What does the RraB surface ask of a nanobody?

The awkward thing about this site is that it wants several kinds of chemistry at once. The target is RraB, a bacterial protein that inhibits ribonuclease E, and the binder is a nanobody (VHH). One side of the site is a helix with arginines spaced along a greasy stripe. The other is a set of strands carrying aspartates, with aromatic rings among them. A binder has to match positive charge, negative charge and nonpolar surface within a small area.

The target sequence: MQSSLERVLALFVRMTADGWDTAAPLTWAFYFVNSRKAPLLKIGAVLKDHRYTAGSLYQSEDGAWVLQVTKTEALTAENLHRRNQAFNDLAEHCGCELYDGWDVGKAKE

The starting nanobody: EVQLVESGGGLVQPGGSLRLSCAASGFTISNSAMAWFRQAPGKEREFVAESARPGQTLYGASVVGRFTMSRDDSKNTVYLQMNSLRAEDTAVYYCAAGRGYNPGAEFRYWGQGTLVTVSS

Computed backbone of the complex, before any changes:
Amino acid sequence: MQSSLERVLALFVRMTADGWDTAAPLTWAFYFVNSRKAPLLKIGAVLKDHRYTAGSLYQSEDGAWVLQVTKTEALTAENLHRRNQAFNDLAEHCGCELYDGWDVGKAKE
Amino acid sequence: EVQLVESGGGLVQPGGSLRLSCAASGFTISNSAMAWFRQAPGKEREFVAESARPGQTLYGASVVGRFTMSRDDSKNTVYLQMNSLRAEDTAVYYCAAGRGYNPGAEFRYWGQGTLVTVSS
């Protein structure tokens, strides 16, 4: 996934305009996609050791496997951009075809 | 087969307006993040706008307040309304689609682009 700091900054501006507290912990989701399950299991094992929660592992309609992992934390736009770069490296290291980006939601209480 | 076809580019004077269209086929845009990018000669591709479900729209800092992105799901088409155009807006404009509809989705599909020239 090619991360763009400008795109990440635009998200933070929108969240602030919508009344989110972007300095607080939010629940971040990250998506990895592969034709086979095994590389995703390796990613899941690595990220479990770094306090990520495995949100789901499922097969999409096009037959690809998708791993969602989540973590509740406070991130700046620069932190998220660096996380995206690190997850591209993790995907490559584990033989995963694609780190497919992120999503965000408010933290559950 | 997924295809994105941009249209509406052309020559326009500074201060003018253009509306770009991007017709999608081979998938339903309601399930995808859709975006506009642009590339001027000799420059890297620049983020312009993104619309992800549930309908929130993000804009690049250079275009916010002047450009508006919209969708028409019944026509499987996205639009970019460009107002108050400047010479710096001259570029090839590309439509892009993500695999999913999350705001951080990777853009897997790209159109061929439409040229916008802003000149006296």
């Amino acid at each position: 996934m090619q991360s763009s700091l400008e795109r990440v900054l635009a998200l933070f501006v929108r969240m602030t305009a919508d009344g989110w507290d972007t300095a607080a912990p939010l629940t971040w989701a990250f998506y990895f996609v592969n034709s086979r399950k095994a590389p995703l299991l390796k990613i899941g094992a690595v990220l479990k050791d770094h306090r990520y929660t495995a949100g789901s592992l499922y097969q999409s309609e096009d037959g690809a496997w998708v791993l969602q992992v989540t973590k509740t934390e406070a991130l700046t736009a620069e932190n998220l951009h660096r996380r995206n770069q690190a997850f591209n490296d993790l995907a490559e290291h584990c033989g995963c075809e694609l780190y497919d980006g992120w999503d965000v939601g408010k933290a559950k209480e | 087969e997924v295809q994105l076809v941009e249209s509406g580019g052309g020559l326009v004077q500074p201060g003018g307006s253009l509306r770009l269209s991007c017709a999608a086929s081979g998938f339903t845009i309601s399930n995808s993040a859709m975006a506009w990018f642009r590339q001027a000669p000799g420059k890297e591709r620049e983020f312009v706008a993104e619309s992800a479900r549930p309908g929130q729209t993000l804009y690049g800092a250079s275009v916010v307040g002047r450009f508006t992105m919209s969708r028409d799901d019944s026509k499987n088409t996205v639009y970019l309304q460009m107002n108050s155009l400047r010479a710096e807006d001259t570029a090839v404009y590309y439509c892009a689609a993500g695999r999913g509809y999350n705001p951080g989705a990777e853009f897997r599909y790209w159109g061929q682009g439409t040229l916008v020239t802003v000149s006296s």

Numbering is sequential along each chain, not an antibody scheme. These are all in silico predictions: the complexes are modelled, the calls on binding come from a model's score for the interface, and nothing here is measured.

On the target, the helix offers Arg7, Ala10, Leu11, Arg14 and Met15, and the strand side offers Tyr31, Val33, Asp100, Trp102 and Asp103, with Asp62 on a nearby loop. In the starting model, binder Glu50 (CDR2) pairs with target Arg7, binder Leu58 (CDR2) lies against Ala10, Leu11 and Arg14, and binder Arg99 (CDR3) pairs with Asp62. Changes are tried one candidate at a time, each on the working design, meaning the best so far.

The predicted effect of Glu50→Asp/Tyr59→Pro on binding is negative, so the starting design stays. Both residues are in CDR2. Glu50 makes a salt bridge with target Arg7, while Tyr59 only grazes target Ala10. The new model is too uncertain to read contacts from. Asp keeps the charge but is shorter, which may weaken the reach to Arg7, though the two changes can't be separated.

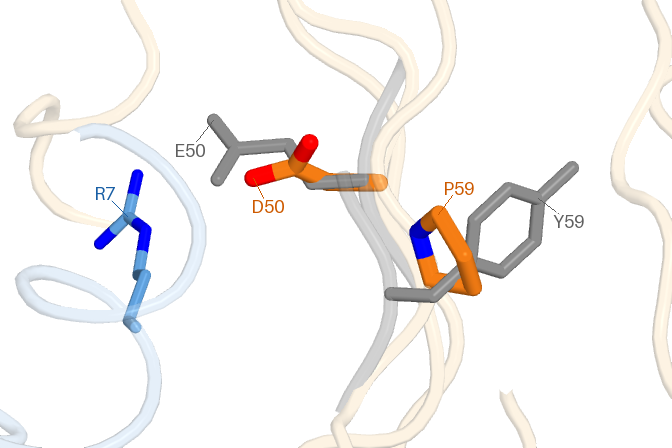
Close-up of binder Glu50→Asp/Tyr59→Pro laid onto the earlier design's pose, with old side chains gray, new ones orange and target Arg7 blue. Here and below, any dashes link polar atoms that lie close in one sampled model; the text follows the consensus of the predictions, so the two can differ.

Looked at Asn102→Tyr today. Predicted call: reduces binding, and the working design is unchanged. Asn102 is in CDR3, where its side chain hydrogen-bonds to the backbone of target Trp102 and rests against target Asp103. With Tyr there, the model gives no pose worth trusting. A plausible reading is that the larger ring doesn't fit the loop as it is currently arranged.

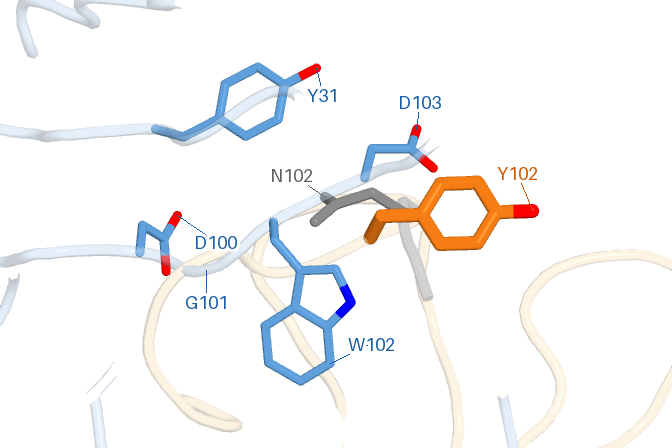
Close-up of binder Asn102→Tyr laid onto the earlier design's pose, with target Tyr31, Asp100, Gly101, Trp102 and Asp103 drawn.

The predicted affinity of the Tyr101→Pro variant, set against the running best, comes out ahead, and Pro101 joins the working design. This CDR3 position has no lasting contact with the target before or after the change, so the contacts don't explain the gain. Proline does stiffen a backbone, and a steadier loop is one possible reason.

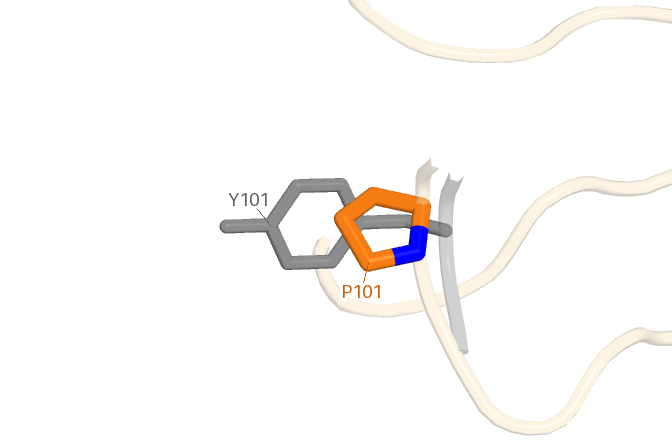
Close-up of binder Tyr101→Pro, with no target residue close enough to be drawn.

The Ala52→Ile/Pro103→Ile/Glu106→Gly mutant is predicted to bind the target more avidly than the running best, so all three changes are carried forward. In CDR2, Ala52 touches nothing on the target, while Ile52 lies against target Leu11. In CDR3, Pro103 offers a backbone hydrogen bond to target Arg7; Ile103 instead bonds through its backbone to target Asp103 and covers Met15 and Trp102. Glu106, also in CDR3, gives up its contacts with target Met1, Gln2 and Asp100, and Gly106 pairs backbone to backbone with Asp100. Elsewhere, binder Arg108 gains a salt bridge with target Asp62, and binder Arg53 loses one with Asp103. The added nonpolar contact probably helps, but the three changes came together and none can claim the credit.

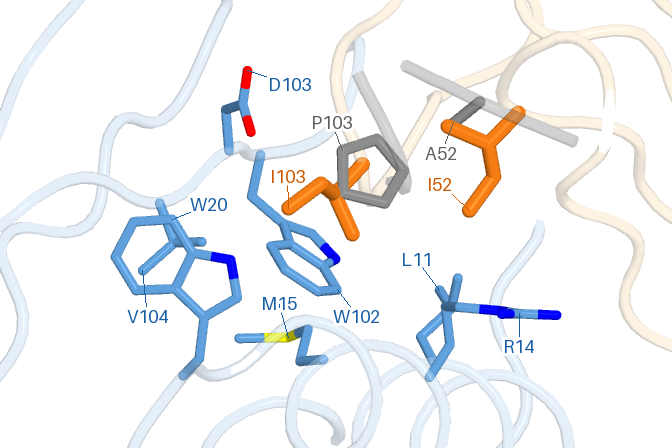
Close-up of binder Pro103→Ile and Ala52→Ile, with target Leu11, Arg14, Met15, Trp20, Trp102, Asp103 and Val104 drawn.

Taken as a set, Gln56→Glu/Asn102→Tyr/Phe107→Leu may well bind the target less tightly than the running best, by the model's estimate, and is dropped. In CDR2, Gln56 is marginal; Glu56 forms a salt bridge with target Arg14 but also sits near the negative Asp18. In CDR3, Tyr102 reaches target Tyr31 and Asp103 and hydrogen-bonds to Asp100, giving up Asn102's bond to the Trp102 backbone. Residue 107 rests on target Arg7 either way. Binder Arg108 loses its salt bridge with target Asp62, and that lost charge pair may be part of the cost.

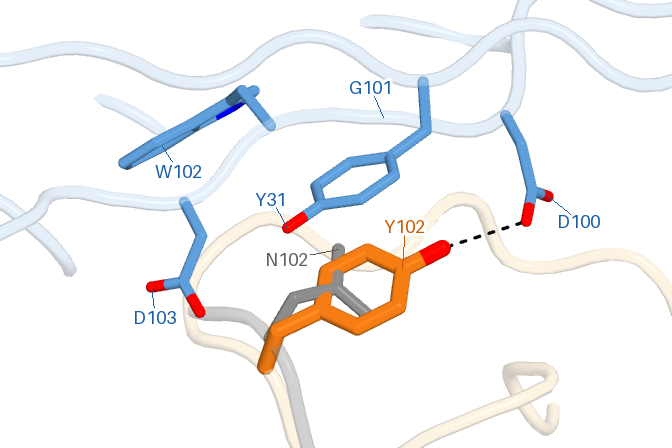
Close-up of binder Asn102→Tyr, with target Tyr31, Asp100, Gly101, Trp102 and Asp103 drawn.

When you put Asn102→Tyr/Arg108→Lys into the binder, predicted affinity for the target falls, and the working design stands. Both positions are in CDR3. Tyr102 again swaps the bond to the target's Trp102 backbone for one to Asp100, with contact to Tyr31, Asp100 and Asp103. Arg108 had paired with target Asp62 and covered Val33 and Leu98; Lys108 holds on to none of them. Losing the charge pair with Asp62 is a likely reason, though Tyr102 may share the blame.

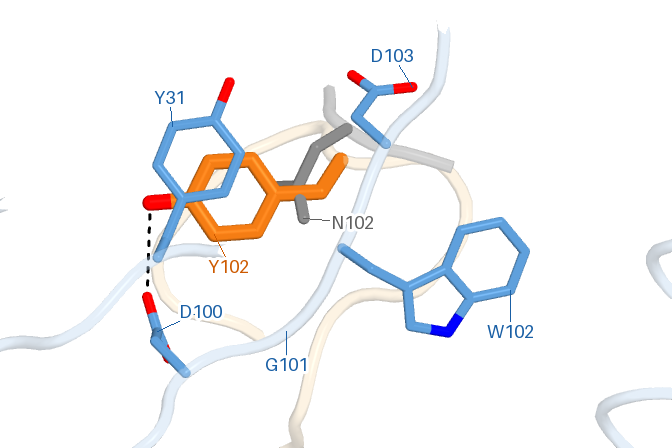
Close-up of binder Asn102→Tyr in the candidate that also carries Arg108→Lys, with target Tyr31, Asp100, Gly101, Trp102 and Asp103 drawn.

The predicted effect of Gly104→Pro/Phe107→Met/Arg108→Thr on binding is strongly negative, so nothing is kept. All three are in CDR3. Gly104 pairs backbone to backbone with target Trp102, Phe107 lies on target Arg7, and Arg108 pairs with target Asp62. The candidate yields no dependable pose. Proline's rigid ring may upset the backbone pairing at 104, but the other two changes could contribute as well.

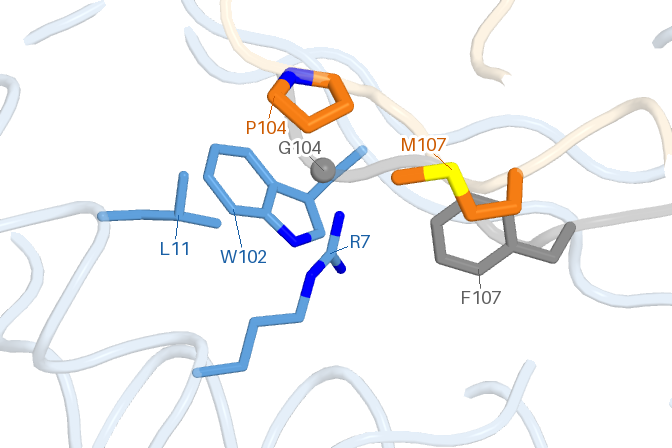
Close-up of binder Gly104→Pro and Phe107→Met, with target Arg7, Leu11 and Trp102 drawn.

Looked at Asn102→Tyr by itself in the current working design. Predicted call: reduces binding, so Asn102 stays. This time the CDR3 change is isolated. Tyr102 contacts target Tyr31, Asp100 and Gly101 and hydrogen-bonds to Asp100, but Asn102's bond to the Trp102 backbone and its contact with Asp103 are gone. Binder Ile52 also comes away from target Leu11, and binder Phe37 from Gln2. The new contacts may simply not repay those losses in this setting.

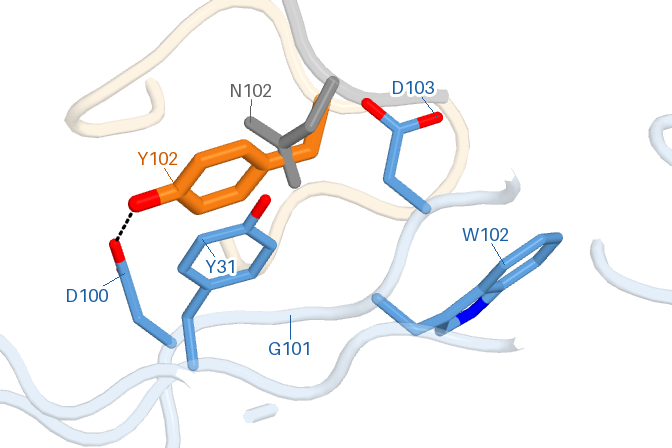
Close-up of binder Asn102→Tyr as a single change, with target Tyr31, Asp100, Gly101, Trp102 and Asp103 drawn.

The predicted affinity of the Thr57→Glu/Ala105→Thr/Phe107→Tyr variant, set against the running best, comes out behind, and it is set aside. Residue 57, in CDR2, brushes target Arg14 before and after. In CDR3, residue 105 keeps its backbone hydrogen bond to target Arg7, and Tyr107 stays on Arg7 while adding a hydrogen bond to it. On paper nothing is lost, so the contacts don't explain the drop.

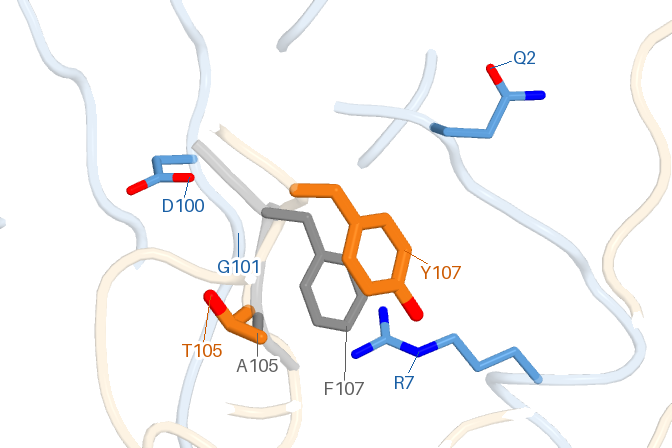
Close-up of binder Ala105→Thr and Phe107→Tyr, with target Gln2, Arg7, Asp100 and Gly101 drawn.

The Arg99→Ser/Phe107→Val mutant is predicted to bind the target far less avidly than the running best, and the working design is untouched. Both are CDR3 positions. Arg99 currently forms a salt bridge with target Asp100 and lies against it, while Phe107 covers target Arg7. No reliable pose comes back. Ser is short and uncharged, so it can't replace Arg99's charge pairing, a probable factor, although Val107 changes at the same time.

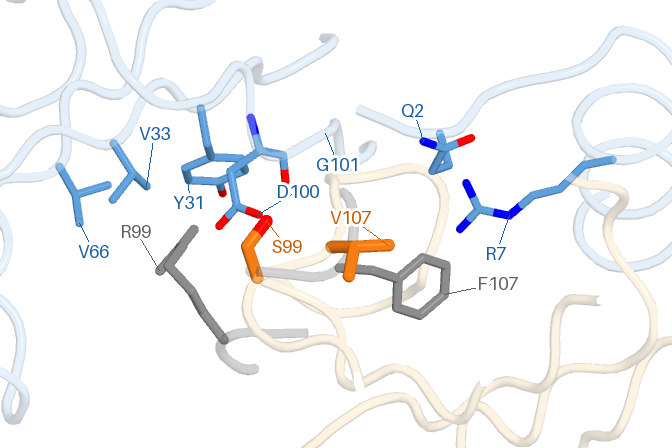
Close-up of binder Arg99→Ser and Phe107→Val laid onto the earlier design's pose, with target residues including Arg7, Tyr31, Val33 and Asp100 drawn.

Taken together, Leu58→Ala/Gly100→Tyr/Arg108→Lys may well bind the target much more tightly than the running best, on the model's prediction, and all three enter the working design. In CDR2, Leu58 lies on target Leu11 and Arg14; the smaller Ala58 sits on Ala10 and Leu11. In CDR3, Gly100 touches nothing, and Tyr100 just skims target Tyr58 and Ser60. Lys108 keeps the salt bridge with target Asp62 and the contact with Leu98, losing only Val33. These modest shifts don't account for so large a gain, and no single change can be credited.

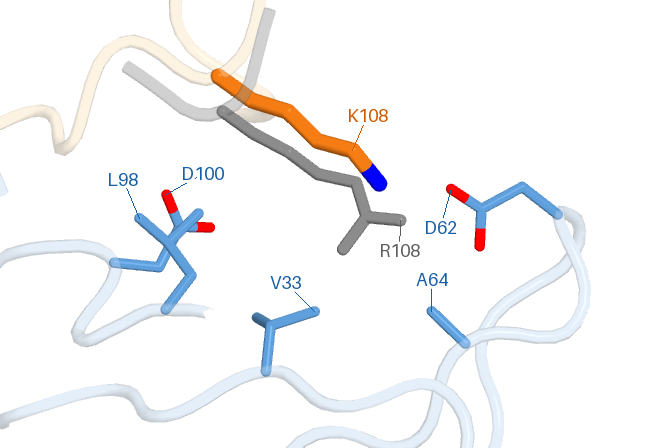
Close-up of binder Arg108→Lys, with target Val33, Asp62, Ala64, Leu98 and Asp100 drawn.

When you put Arg99→Ala/Gly104→His/Phe107→Ser into the binder, predicted affinity for the target falls sharply, so the candidate goes no further. All three sit in CDR3. Arg99 now pairs with both target Asp62 and Asp100 and hydrogen-bonds to Ser60; Gly104 holds the backbone of Trp102; Phe107 covers Arg7. The new pose can't be trusted. Ala removes the positive charge facing two aspartates, which probably hurts, but the triple change hides each share.

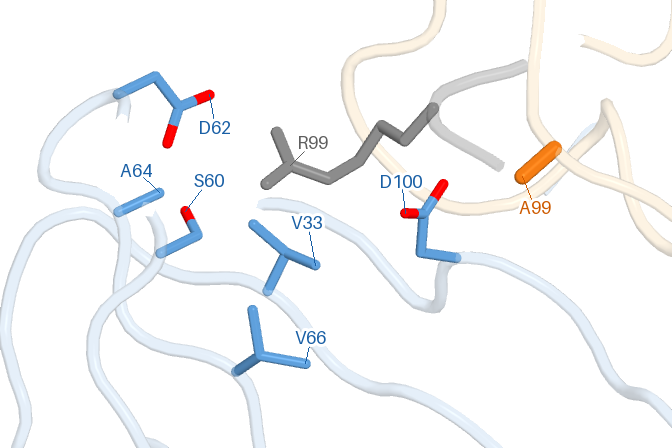
Close-up of binder Arg99→Ala laid onto the earlier design's pose, with target Val33, Ser60, Asp62, Ala64, Val66 and Asp100 drawn.

The predicted effect of Thr57→Asp/Gly104→Pro/Phe107→Tyr on binding is heavily negative, and the working design holds. Thr57, in CDR2, makes a backbone hydrogen bond to target Arg14. In CDR3, Gly104 pairs with the backbone of target Trp102, and Phe107 rests on Arg7. Again the model settles on no clear pose. Pro104 has now failed in two different sets, which fits a stiff ring disturbing that pairing without proving it.

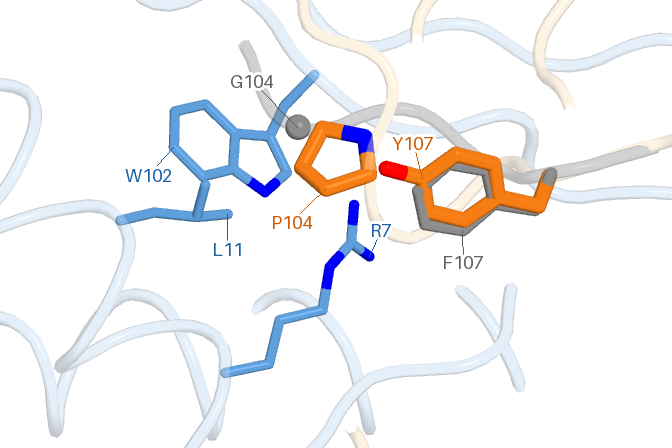
Close-up of binder Gly104→Pro and Phe107→Tyr laid onto the earlier design's pose, with target Arg7, Leu11 and Trp102 drawn.

Looked at Gly55→Tyr/Tyr59→Phe/Ala105→Tyr next. Predicted call: greatly reduces binding, so none of it is retained. Gly55 and Tyr59, both in CDR2, have only marginal contact with target Arg14 and Ala10 respectively. Ala105, in CDR3, gives a backbone hydrogen bond to target Arg7. The contacts after the change can't be read with any confidence. Two small residues become large here, so crowding is a reasonable suspicion, and no more than that.

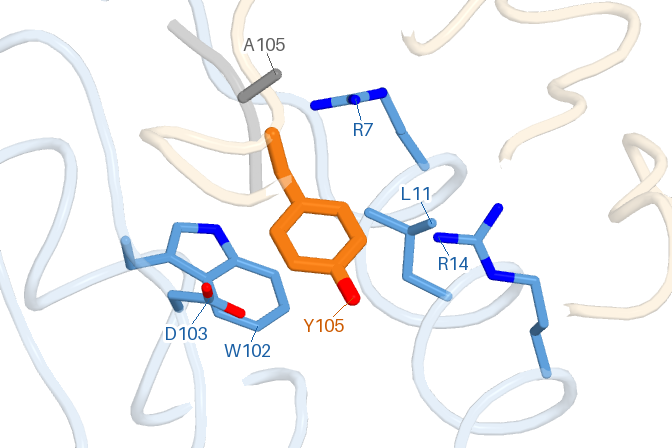
Close-up of binder Ala105→Tyr, with target Arg7, Leu11, Arg14, Trp102 and Asp103 drawn.

The predicted affinity of the Ile52→Phe/Gly104→Ala variant, set against the running best, comes out far behind, and the working design remains. In CDR2, Phe52 keeps target Leu11 and adds Arg14. In CDR3, Ala104 keeps the backbone pairing with target Trp102 and touches its side as well. The losses are next door: binder Arg99 drops its bond to Ser60 and its contact with Asp100, and Asn102 lets go of the Trp102 backbone. The extra bulk may be displacing those neighbors, but which change does it is unknown.

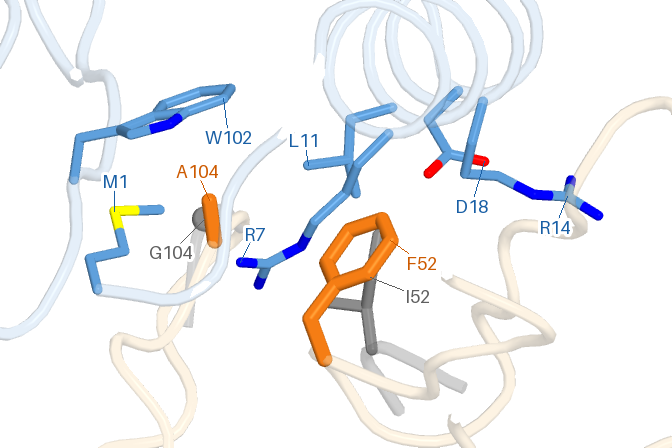
Close-up of binder Gly104→Ala and Ile52→Phe, with target Met1, Arg7, Leu11, Arg14, Asp18 and Trp102 drawn.

The Arg53→Gly/Asn102→Tyr mutant is predicted to bind the target more avidly than the running best, and both changes are adopted. Residue 53, in CDR2, has no lasting contact either way. In CDR3, Tyr102 gives up the bond to the target's Trp102 backbone and lies against Tyr31, Asp100 and Asp103. Binder Ile52 and Ala58 both gain contact with target Arg14, while Ile103 exchanges its backbone bond to Asp103 for side-chain contact. Tyr102 made similar contacts in candidates that lost, so the likely difference is its surroundings: Tyr100, Ala58 and Lys108 are now in place, and Gly53 arrives with it.

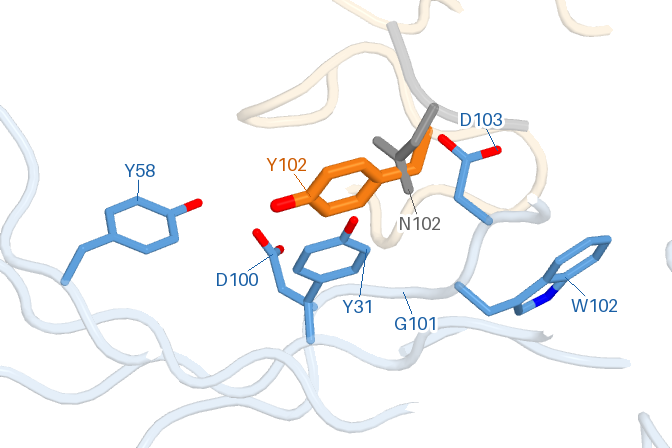
Close-up of binder Asn102→Tyr in the candidate that also carries Arg53→Gly, with target Tyr31, Tyr58, Asp100, Gly101, Trp102 and Asp103 drawn.

Taken as a pair, Gln56→Trp/Ala58→Trp may well bind the target far less tightly than the running best, the model predicts, and is rejected. Both are in CDR2. Trp56 still only skims target Arg14 and Asp18, now with Trp20, and Trp58 meets the same Ala10, Leu11 and Arg14 that Ala58 did. Meanwhile binder Glu50 loses Leu11, Ile103 loses Met15, and Phe107 loses its backbone bond to Gln2. Two bulky rings may be pushing the neighbors out of place.

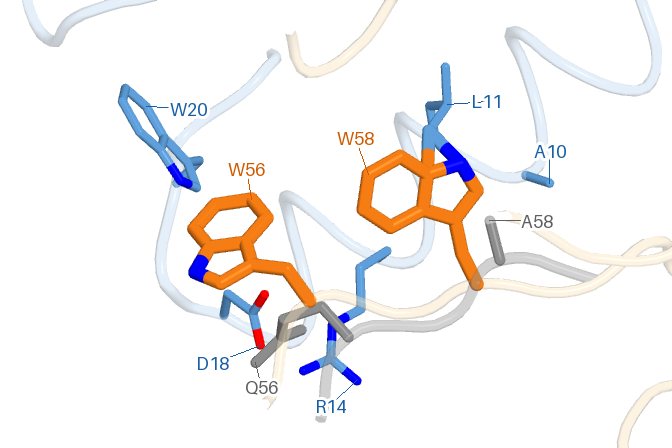
Close-up of binder Ala58→Trp and Gln56→Trp, with target Ala10, Leu11, Arg14, Asp18 and Trp20 drawn.

That leaves the Arg53→Gly/Asn102→Tyr candidate as the overall best, predicted to bind far better than the starting design.

The final sequence: EVQLVESGGGLVQPGGSLRLSCAASGFTISNSAMAWFRQAPGKEREFVAESIGPGQTAYGASVVGRFTMSRDDSKNTVYLQMNSLRAEDTAVYYCAAGRYPYIGAGFKYWGQGTLVTVSS

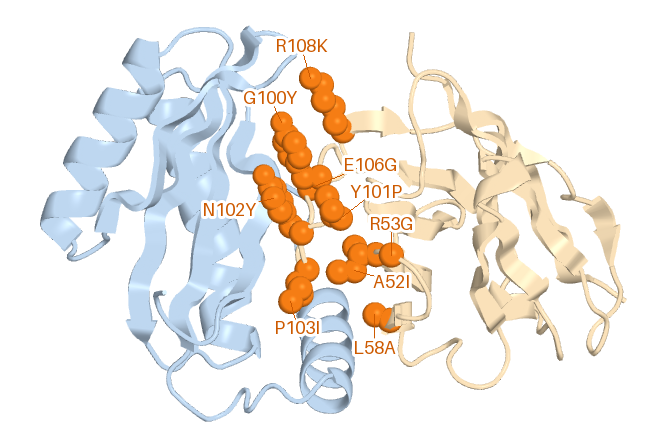
The whole final complex, target pale blue and binder pale orange, with side chains that differ from the start shown as orange spheres.

So what does this target want? On the helix side, the predictions favor an acid at binder position 50 to pair with target Arg7, with Glu the safer choice over Asp, though Asp was only tried alongside another change. Position 58 looks best small: Ala sits on Ala10, Leu11 and Arg14 in the final model, and Trp came with a large loss despite touching the same residues. Ile suits 52 and 103, giving nonpolar cover near Arg14 and Met15.

On the acidic side, keep Arg99 for target Asp62; both neutral replacements fell far behind, always with other changes present. Position 108 seems to tolerate Lys in the right context, but the final model shows no lasting contact there. Tyr102 is worth having beside Tyr31, Asp100 and Asp103 only once the rest of the loop suits it.

CDR3 also works through its backbone. Leave Gly104 alone, since Pro, His and Ala all appeared in badly losing sets, and keep Ala105 small and Gly106 as it is. Keep Phe107 over Arg7 and Gln2: no replacement helped, though none was tested by itself. Above all, avoid adding bulk just to gain contact, because here the predictions more often favor a close fit.